Side-chain swaps in a minibinder against an Asgard thymidylate kinase

The starting design was a 94-residue minibinder that laid two helices against a mostly helical patch of its target, a probable thymidylate kinase from the Asgard group.

Target sequence: MRPGKFIVLEGIDGAGTSTHAKLLGEWLEKEGHSVVITEEPTAELIGTLIRDNLQTKKTSPIVDALLFAADRLDHWENLIKPSLATNKIVISDRFIESSLAYQTATGLEMAWVQEINKFVEEPDLTIILDVDPEIGLSRKPKLGDKFENAIFLGWVRDIYLKRATEKNYPIVRTNSSIEEVQTQLQKIVRRIL

Starting design: MDVDLDGDFTPEDLREVFRALLAFVQELAARGLGPVLSKRERAHLIRLGRALMGAILGGHTPAELRRLRRVAKRVMRAFRDAQRKVDRYARRNQ

Co-folded model of the target and the binder:
Amino acid sequence: MRPGKFIVLEGIDGAGTSTHAKLLGEWLEKEGHSVVITEEPTAELIGTLIRDNLQTKKTSPIVDALLFAADRLDHWENLIKPSLATNKIVISDRFIESSLAYQTATGLEMAWVQEINKFVEEPDLTIILDVDPEIGLSRKPKLGDKFENAIFLGWVRDIYLKRATEKNYPIVRTNSSIEEVQTQLQKIVRRIL
Amino acid sequence: MDVDLDGDFTPEDLREVFRALLAFVQELAARGLGPVLSKRERAHLIRLGRALMGAILGGHTPAELRRLRRVAKRVMRAFRDAQRKVDRYARRNQ
């Protein structure tokens, strides 16, 4: 029996996954829960390498996919699974759906991305934060780029939405205020507590 | 770079067409050439990319592969048109 709850927020860049993971965790702590807020890529060894590689763009999509899978398994084994075993709520800013969406959008076969990620367990709840790519880009100043990023993020968004339909993941639009989005997220999370 | 759409058409051919479109988009961004394409032309490429991704994620019966071959041909045509426009601009601004 797994006493804790594993909650994941997913979405394209600028969808608000980091902001809302933090706020959701603060709300759950105020409600009396023991909470771990975490993210992928992690701040650990493999996750740091991934962040460096993303800046340099030197690694192939296959190498990136394998590194993300390795960081995820390390994250699962060393933080998420132990936290769940001690009756904590774990909120992760991104998990397996990020690999499925982003790496399929680079042209990799989704079945293969699923295969290399088979060693982690599914979250209790995955919520897709949905935003128009142009709005998401405007929230991320360092991305700046207009055409290329909007196209790619549009493809990633489409994959997220298709996955949400297939897996019956809740979808929350994040075009509105942070407060309105949090109200929706808290309502959804209460259902699994 | 060119995908042979006249031979046996497979799901891997769809992914190759998609990767070609992605590589073109990435090249435009790296060279700052996105604005060479009009707003309407950019929207068209977005729509074709979405259609192609939907096809890649879907099932691949023989009937679906015939339809997907037509989608792939439309994508390649639009890609070649955009490529020619960008190449003409680059030559004038050497």

All structures and binding outcomes here were computed, and none was tested by experiment.

On the binder's first helix, Phe18, Leu21 and Leu22 gathered around target Trp155, while Arg15 and Arg19 met the target loop at Glu109 and Gly107. Further along, Val25 and Ala29 rested against target Glu148. The binder's second helix ran from target Phe147 to Lys162, with its Arg50 forming a salt bridge to target Asp158. Each variant made one swap in the binder and was compared with the baseline, the best design up to that point.

1. R42Q replaced Arg42, which lay against target Phe147 from the second helix. The swap was predicted to be neutral and was not kept. Gln42 touched the same ring, suggesting that this contact relied on the side chain's methylene groups more than its charge.

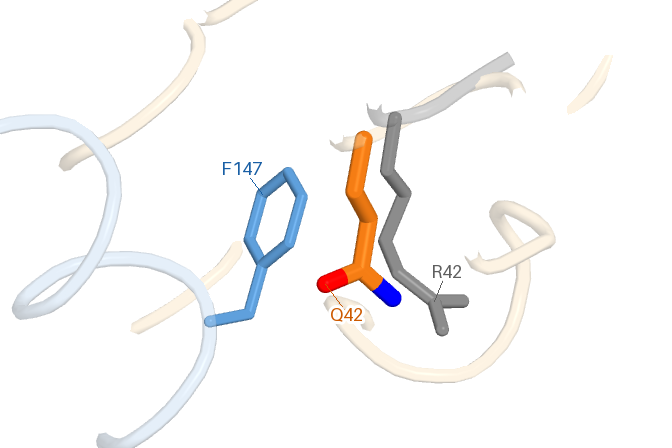
R42Q beside target Phe147, with the old side chain in gray, the new one in orange and the target in blue. Dashes in these pictures mark polar contacts in a single prediction; the text follows the consensus of the predictions, so the two can differ.

2. M53Y put an aromatic ring on the second helix, where Met53 had contacted target Thr104 and Ile159. Computed binding went down, so methionine stayed. The variant could not be placed reliably on the target; a rigid ring may have fitted poorly where a flexible chain could adapt.

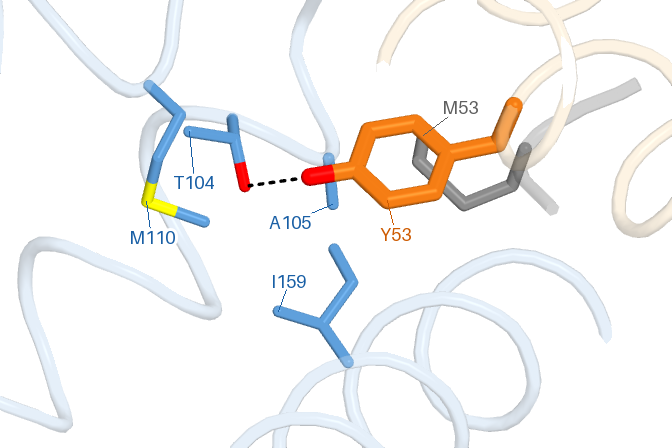
M53Y with target Thr104, Ala105, Met110 and Ile159.

3. Q26R added a positive charge to the first helix at Gln26, which had no consistent target contact. The variant was a better predicted binder and became the baseline. Arg26 lay against target Glu148 and formed a salt bridge with it, a plausible source of the gain. Binder Ala29 also picked up target Asp145.

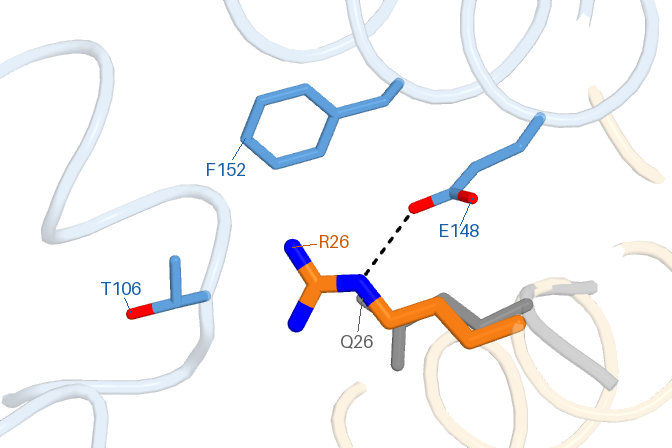
Q26R with target Thr106, Glu148 and Phe152.

4. R26Y exchanged that arginine, the partner of target Glu148, for tyrosine. Computed binding fell sharply, and the swap was dropped. No dependable binding mode emerged. Tyrosine could not supply the salt bridge, but neither could the original glutamine, so the ring's bulk may also have mattered.

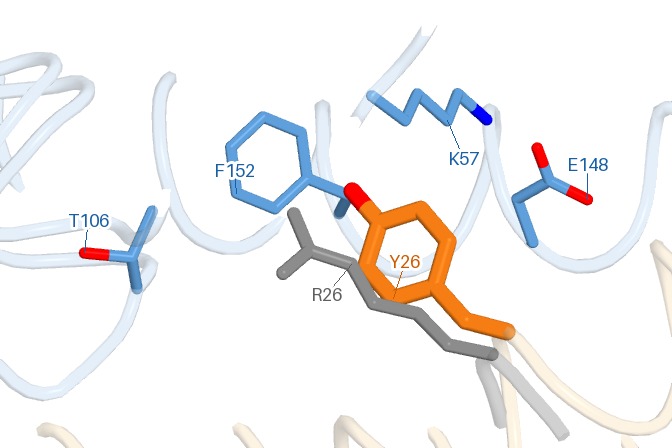
R26Y with target Lys57, Thr106, Glu148 and Phe152.

5. A29K placed a long, positive side chain on the first helix, where Ala29 touched target Asp145. Predicted binding was about level, and the baseline stood. Lys29 met target Glu148 but came near the like-charged target Lys57, and binder Arg26 lost its salt bridge. New second-helix contacts with target Phe147 and Trp155 may have offset those costs.

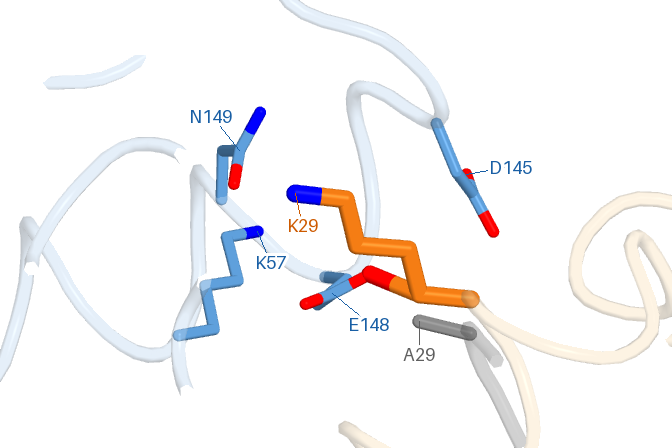
A29K with target Lys57, Asp145, Glu148 and Asn149.

6. L22M changed Leu22, seated against target Thr106 and Trp155 from the first helix, to an unbranched residue of similar size. This was predicted to be strongly deleterious, and leucine remained. The complex was too uncertain for contacts to explain why, though methionine's extra flexibility may have loosened the packing.

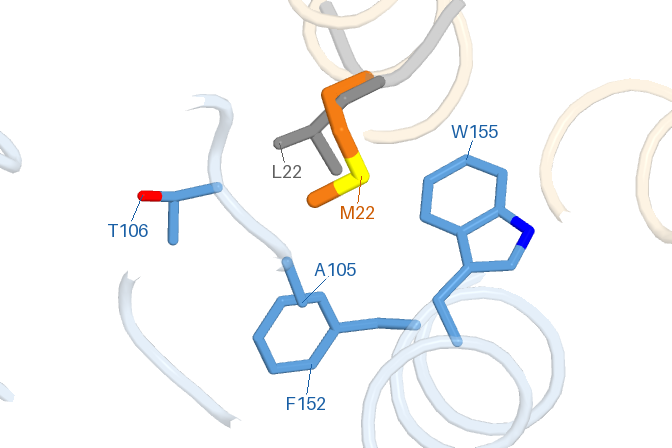
L22M with target Ala105, Thr106, Phe152 and Trp155.

7. G34S added a small polar side chain in the loop between the two helices, where Gly34 only grazed target Phe147. Computed binding went up, and the swap was carried forward. Ser34 hydrogen-bonded to target Asp145 and leaned on Phe147, as binder Leu45 and Ile46 now did, although Leu28 left that ring. The binder's backbone hydrogen bond to target Trp155 moved from Ile46 to Gly49. Serine probably anchored the loop and helped settle the second helix.

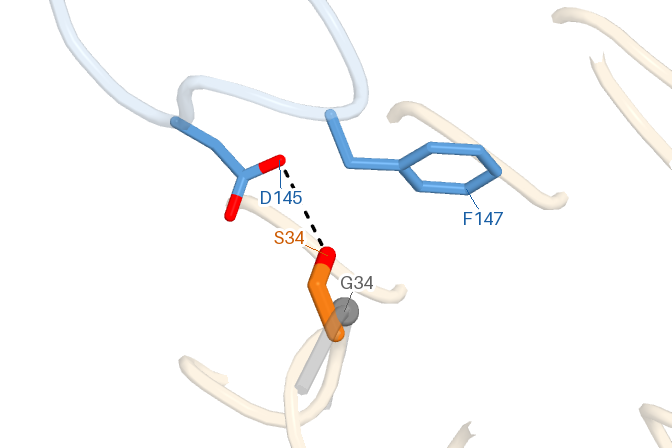
G34S with target Asp145 and Phe147.

8. L22Y tried a large ring in place of Leu22, still in contact with target Thr106 and Trp155. The variant was neither a better nor a poorer predicted binder and was set aside. Tyr22 kept target Trp155 and traded Thr106 for Phe152. Since tyrosine was tolerated and methionine was not, shape or rigidity seemed to count for more than size.

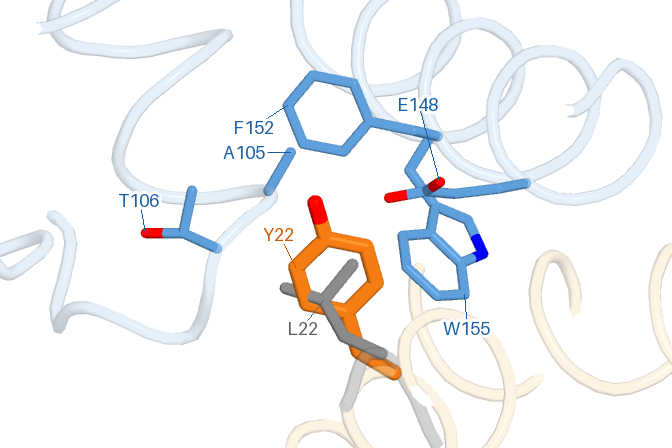
L22Y with target Ala105, Thr106, Glu148, Phe152 and Trp155.

9. R50D reversed the charge of Arg50 on the second helix, which touched target Gly154 and paired with Asp158, close to the positive Arg157. The result was a far poorer predicted binder and was discarded. Asp50 lost the packing and sat near target Asp158, probably turning attraction into repulsion.

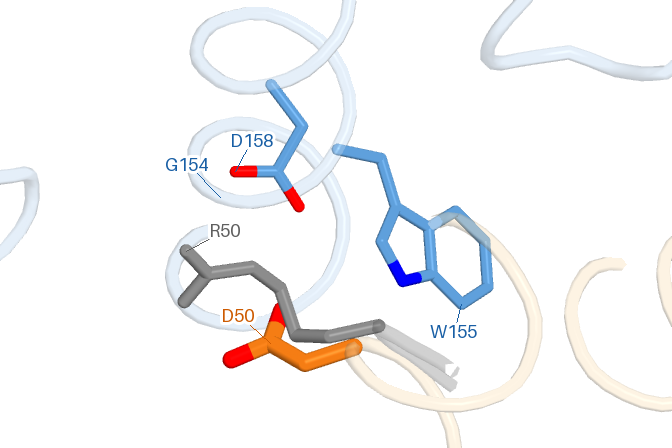
R50D with target Gly154, Trp155 and Asp158.

10. R26Q restored the original glutamine, now alongside Ser34, removing the salt bridge from Arg26 to target Glu148. The swap was predicted to be beneficial and entered the baseline. Gln26 only brushed target Glu148, so the contacts did not explain the gain. Arginine's earlier advantage may have depended on the loop not yet being anchored by Ser34.

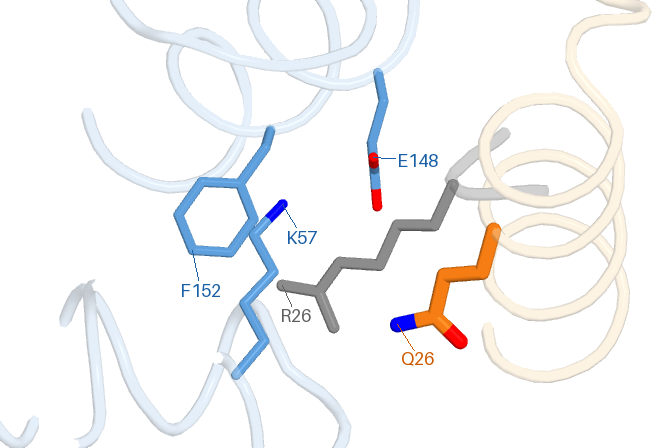
R26Q with target Lys57, Glu148 and Phe152.

11. R42V put a short, branched residue where Arg42 rested on target Phe147. Computed binding dropped steeply, and arginine was retained. Val42 touched both target Phe147 and Ile151, but binder Ser34 lost its hydrogen bond to target Asp145. Given that glutamine had been tolerated, branching next to the backbone may have disturbed the helix and adjoining loop.

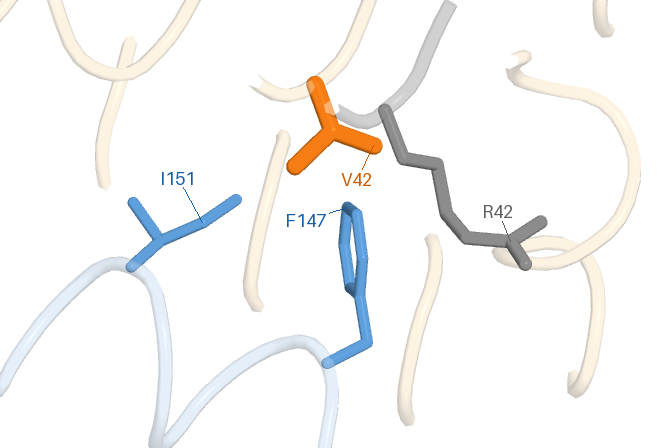
R42V with target Phe147 and Ile151.

12. I46F enlarged Ile46, which sat on the second helix against target Phe147 and Ile151. This made a much poorer predicted binder, leaving the baseline unchanged. Phe46 contacted target Ile151 and Gly154, but both it and binder Leu45 lost target Phe147, and binder Gly49 lost its hydrogen bond to target Trp155. The ring probably pushed the helix out of position.

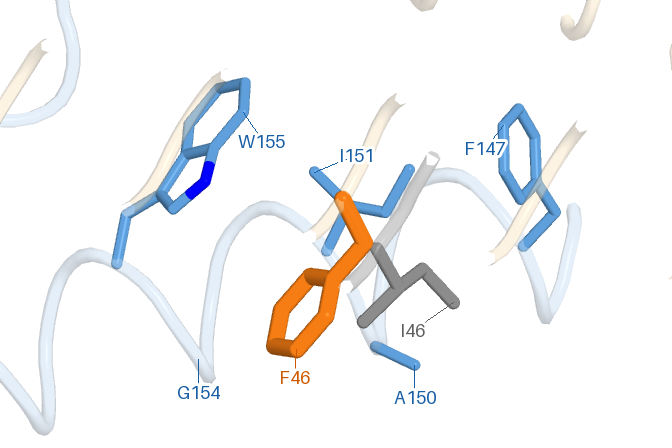
I46F with target Phe147, Ala150, Ile151, Gly154 and Trp155.

13. R50M substituted a long, uncharged chain for Arg50, which paired with target Asp158 and by now also hydrogen-bonded to the backbone of target Gly154. The swap was predicted to be highly deleterious and was not adopted. The model gave no trustworthy placement. Together with R50D, this suggested that arginine's charge and hydrogen bonding were needed, and that length alone was insufficient.

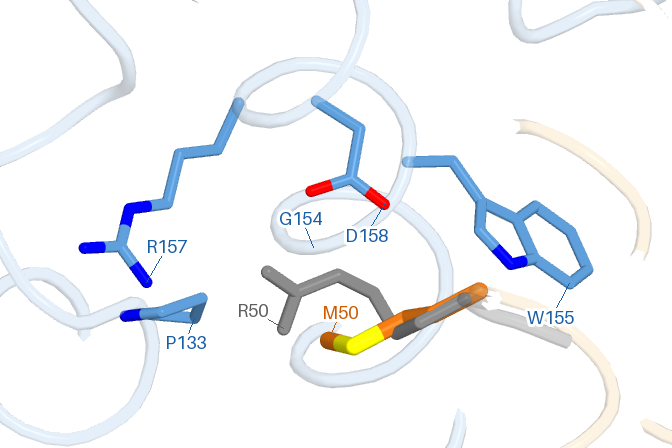
R50M with target Pro133, Gly154, Trp155, Arg157 and Asp158.

14. F18Q replaced the first-helix ring of Phe18, nestled against target Ala105 and Trp155, with a polar amide. Computed binding rose, making this the baseline. Gln18 still touched target Trp155 and added hydrogen bonds to the backbone of target Thr104 and Ala105. Binder Arg15 and Arg19 regained target Glu109 and Gly107, although Val25 lost target Ile151 and Arg50 its hydrogen bond to target Gly154. The amide likely satisfied backbone groups that phenylalanine could only cover.

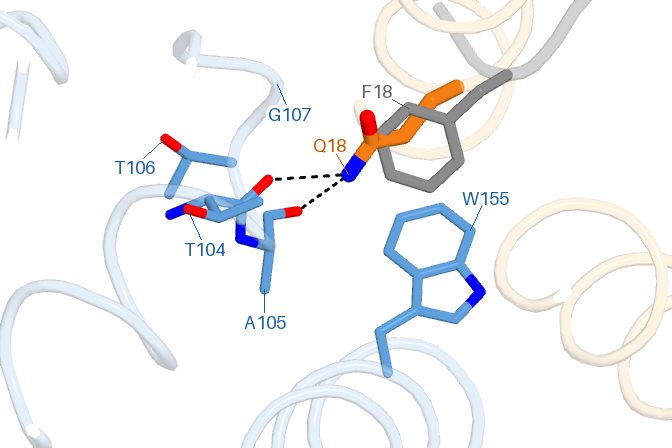
F18Q with target Thr104, Ala105, Thr106, Gly107 and Trp155.

15. R42Q was tried on this newer baseline, where Arg42 still lay against target Phe147. Computed binding hardly moved, and arginine stayed. Gln42 preserved the contact, again implying that charge mattered little here.

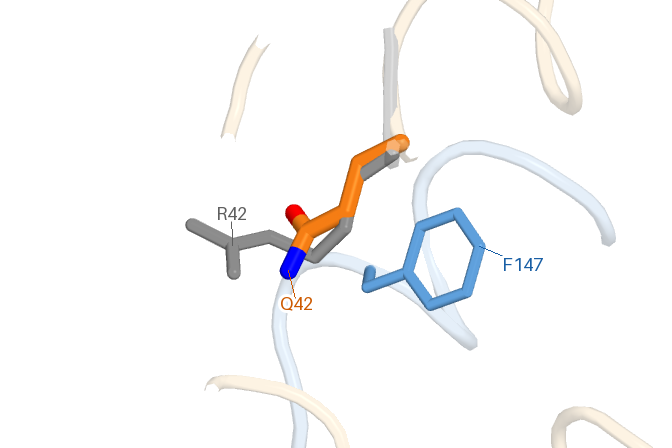
R42Q with target Phe147.

The best design overall was variant 14, which differed from the start by F18Q and G34S. It was a far better predicted binder than the starting design, with a confidently modelled interface.

Final design: MDVDLDGDFTPEDLREVQRALLAFVQELAARGLSPVLSKRERAHLIRLGRALMGAILGGHTPAELRRLRRVAKRVMRAFRDAQRKVDRYARRNQ

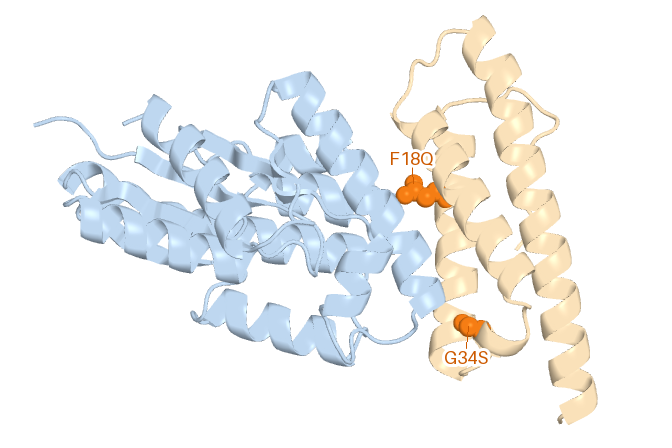
The whole final complex, with the target in pale blue, the binder in pale orange and the side chains changed by F18Q and G34S as orange spheres.

The predictions favored a binder that covered two target rings: Trp155, using binder positions 18, 21, 22 and 53, and Phe147, using positions 25, 34, 37, 42, 45 and 46. Within that packing they preferred leucine or tyrosine at 22, arginine or glutamine at 42, isoleucine at 46 and methionine at 53. Around it they favored three polar anchors: an amide at 18 for the backbone of target Thr104 and Ala105, a small hydroxyl at 34 for target Asp145, and arginine at 50 for target Asp158. Binder position 26 depended on context, with glutamine ahead of arginine once Ser34 was present. The predictions argued against aromatic swaps at 26, 46 and 53, methionine at 22, valine at 42, and removing or reversing the positive charge at 50.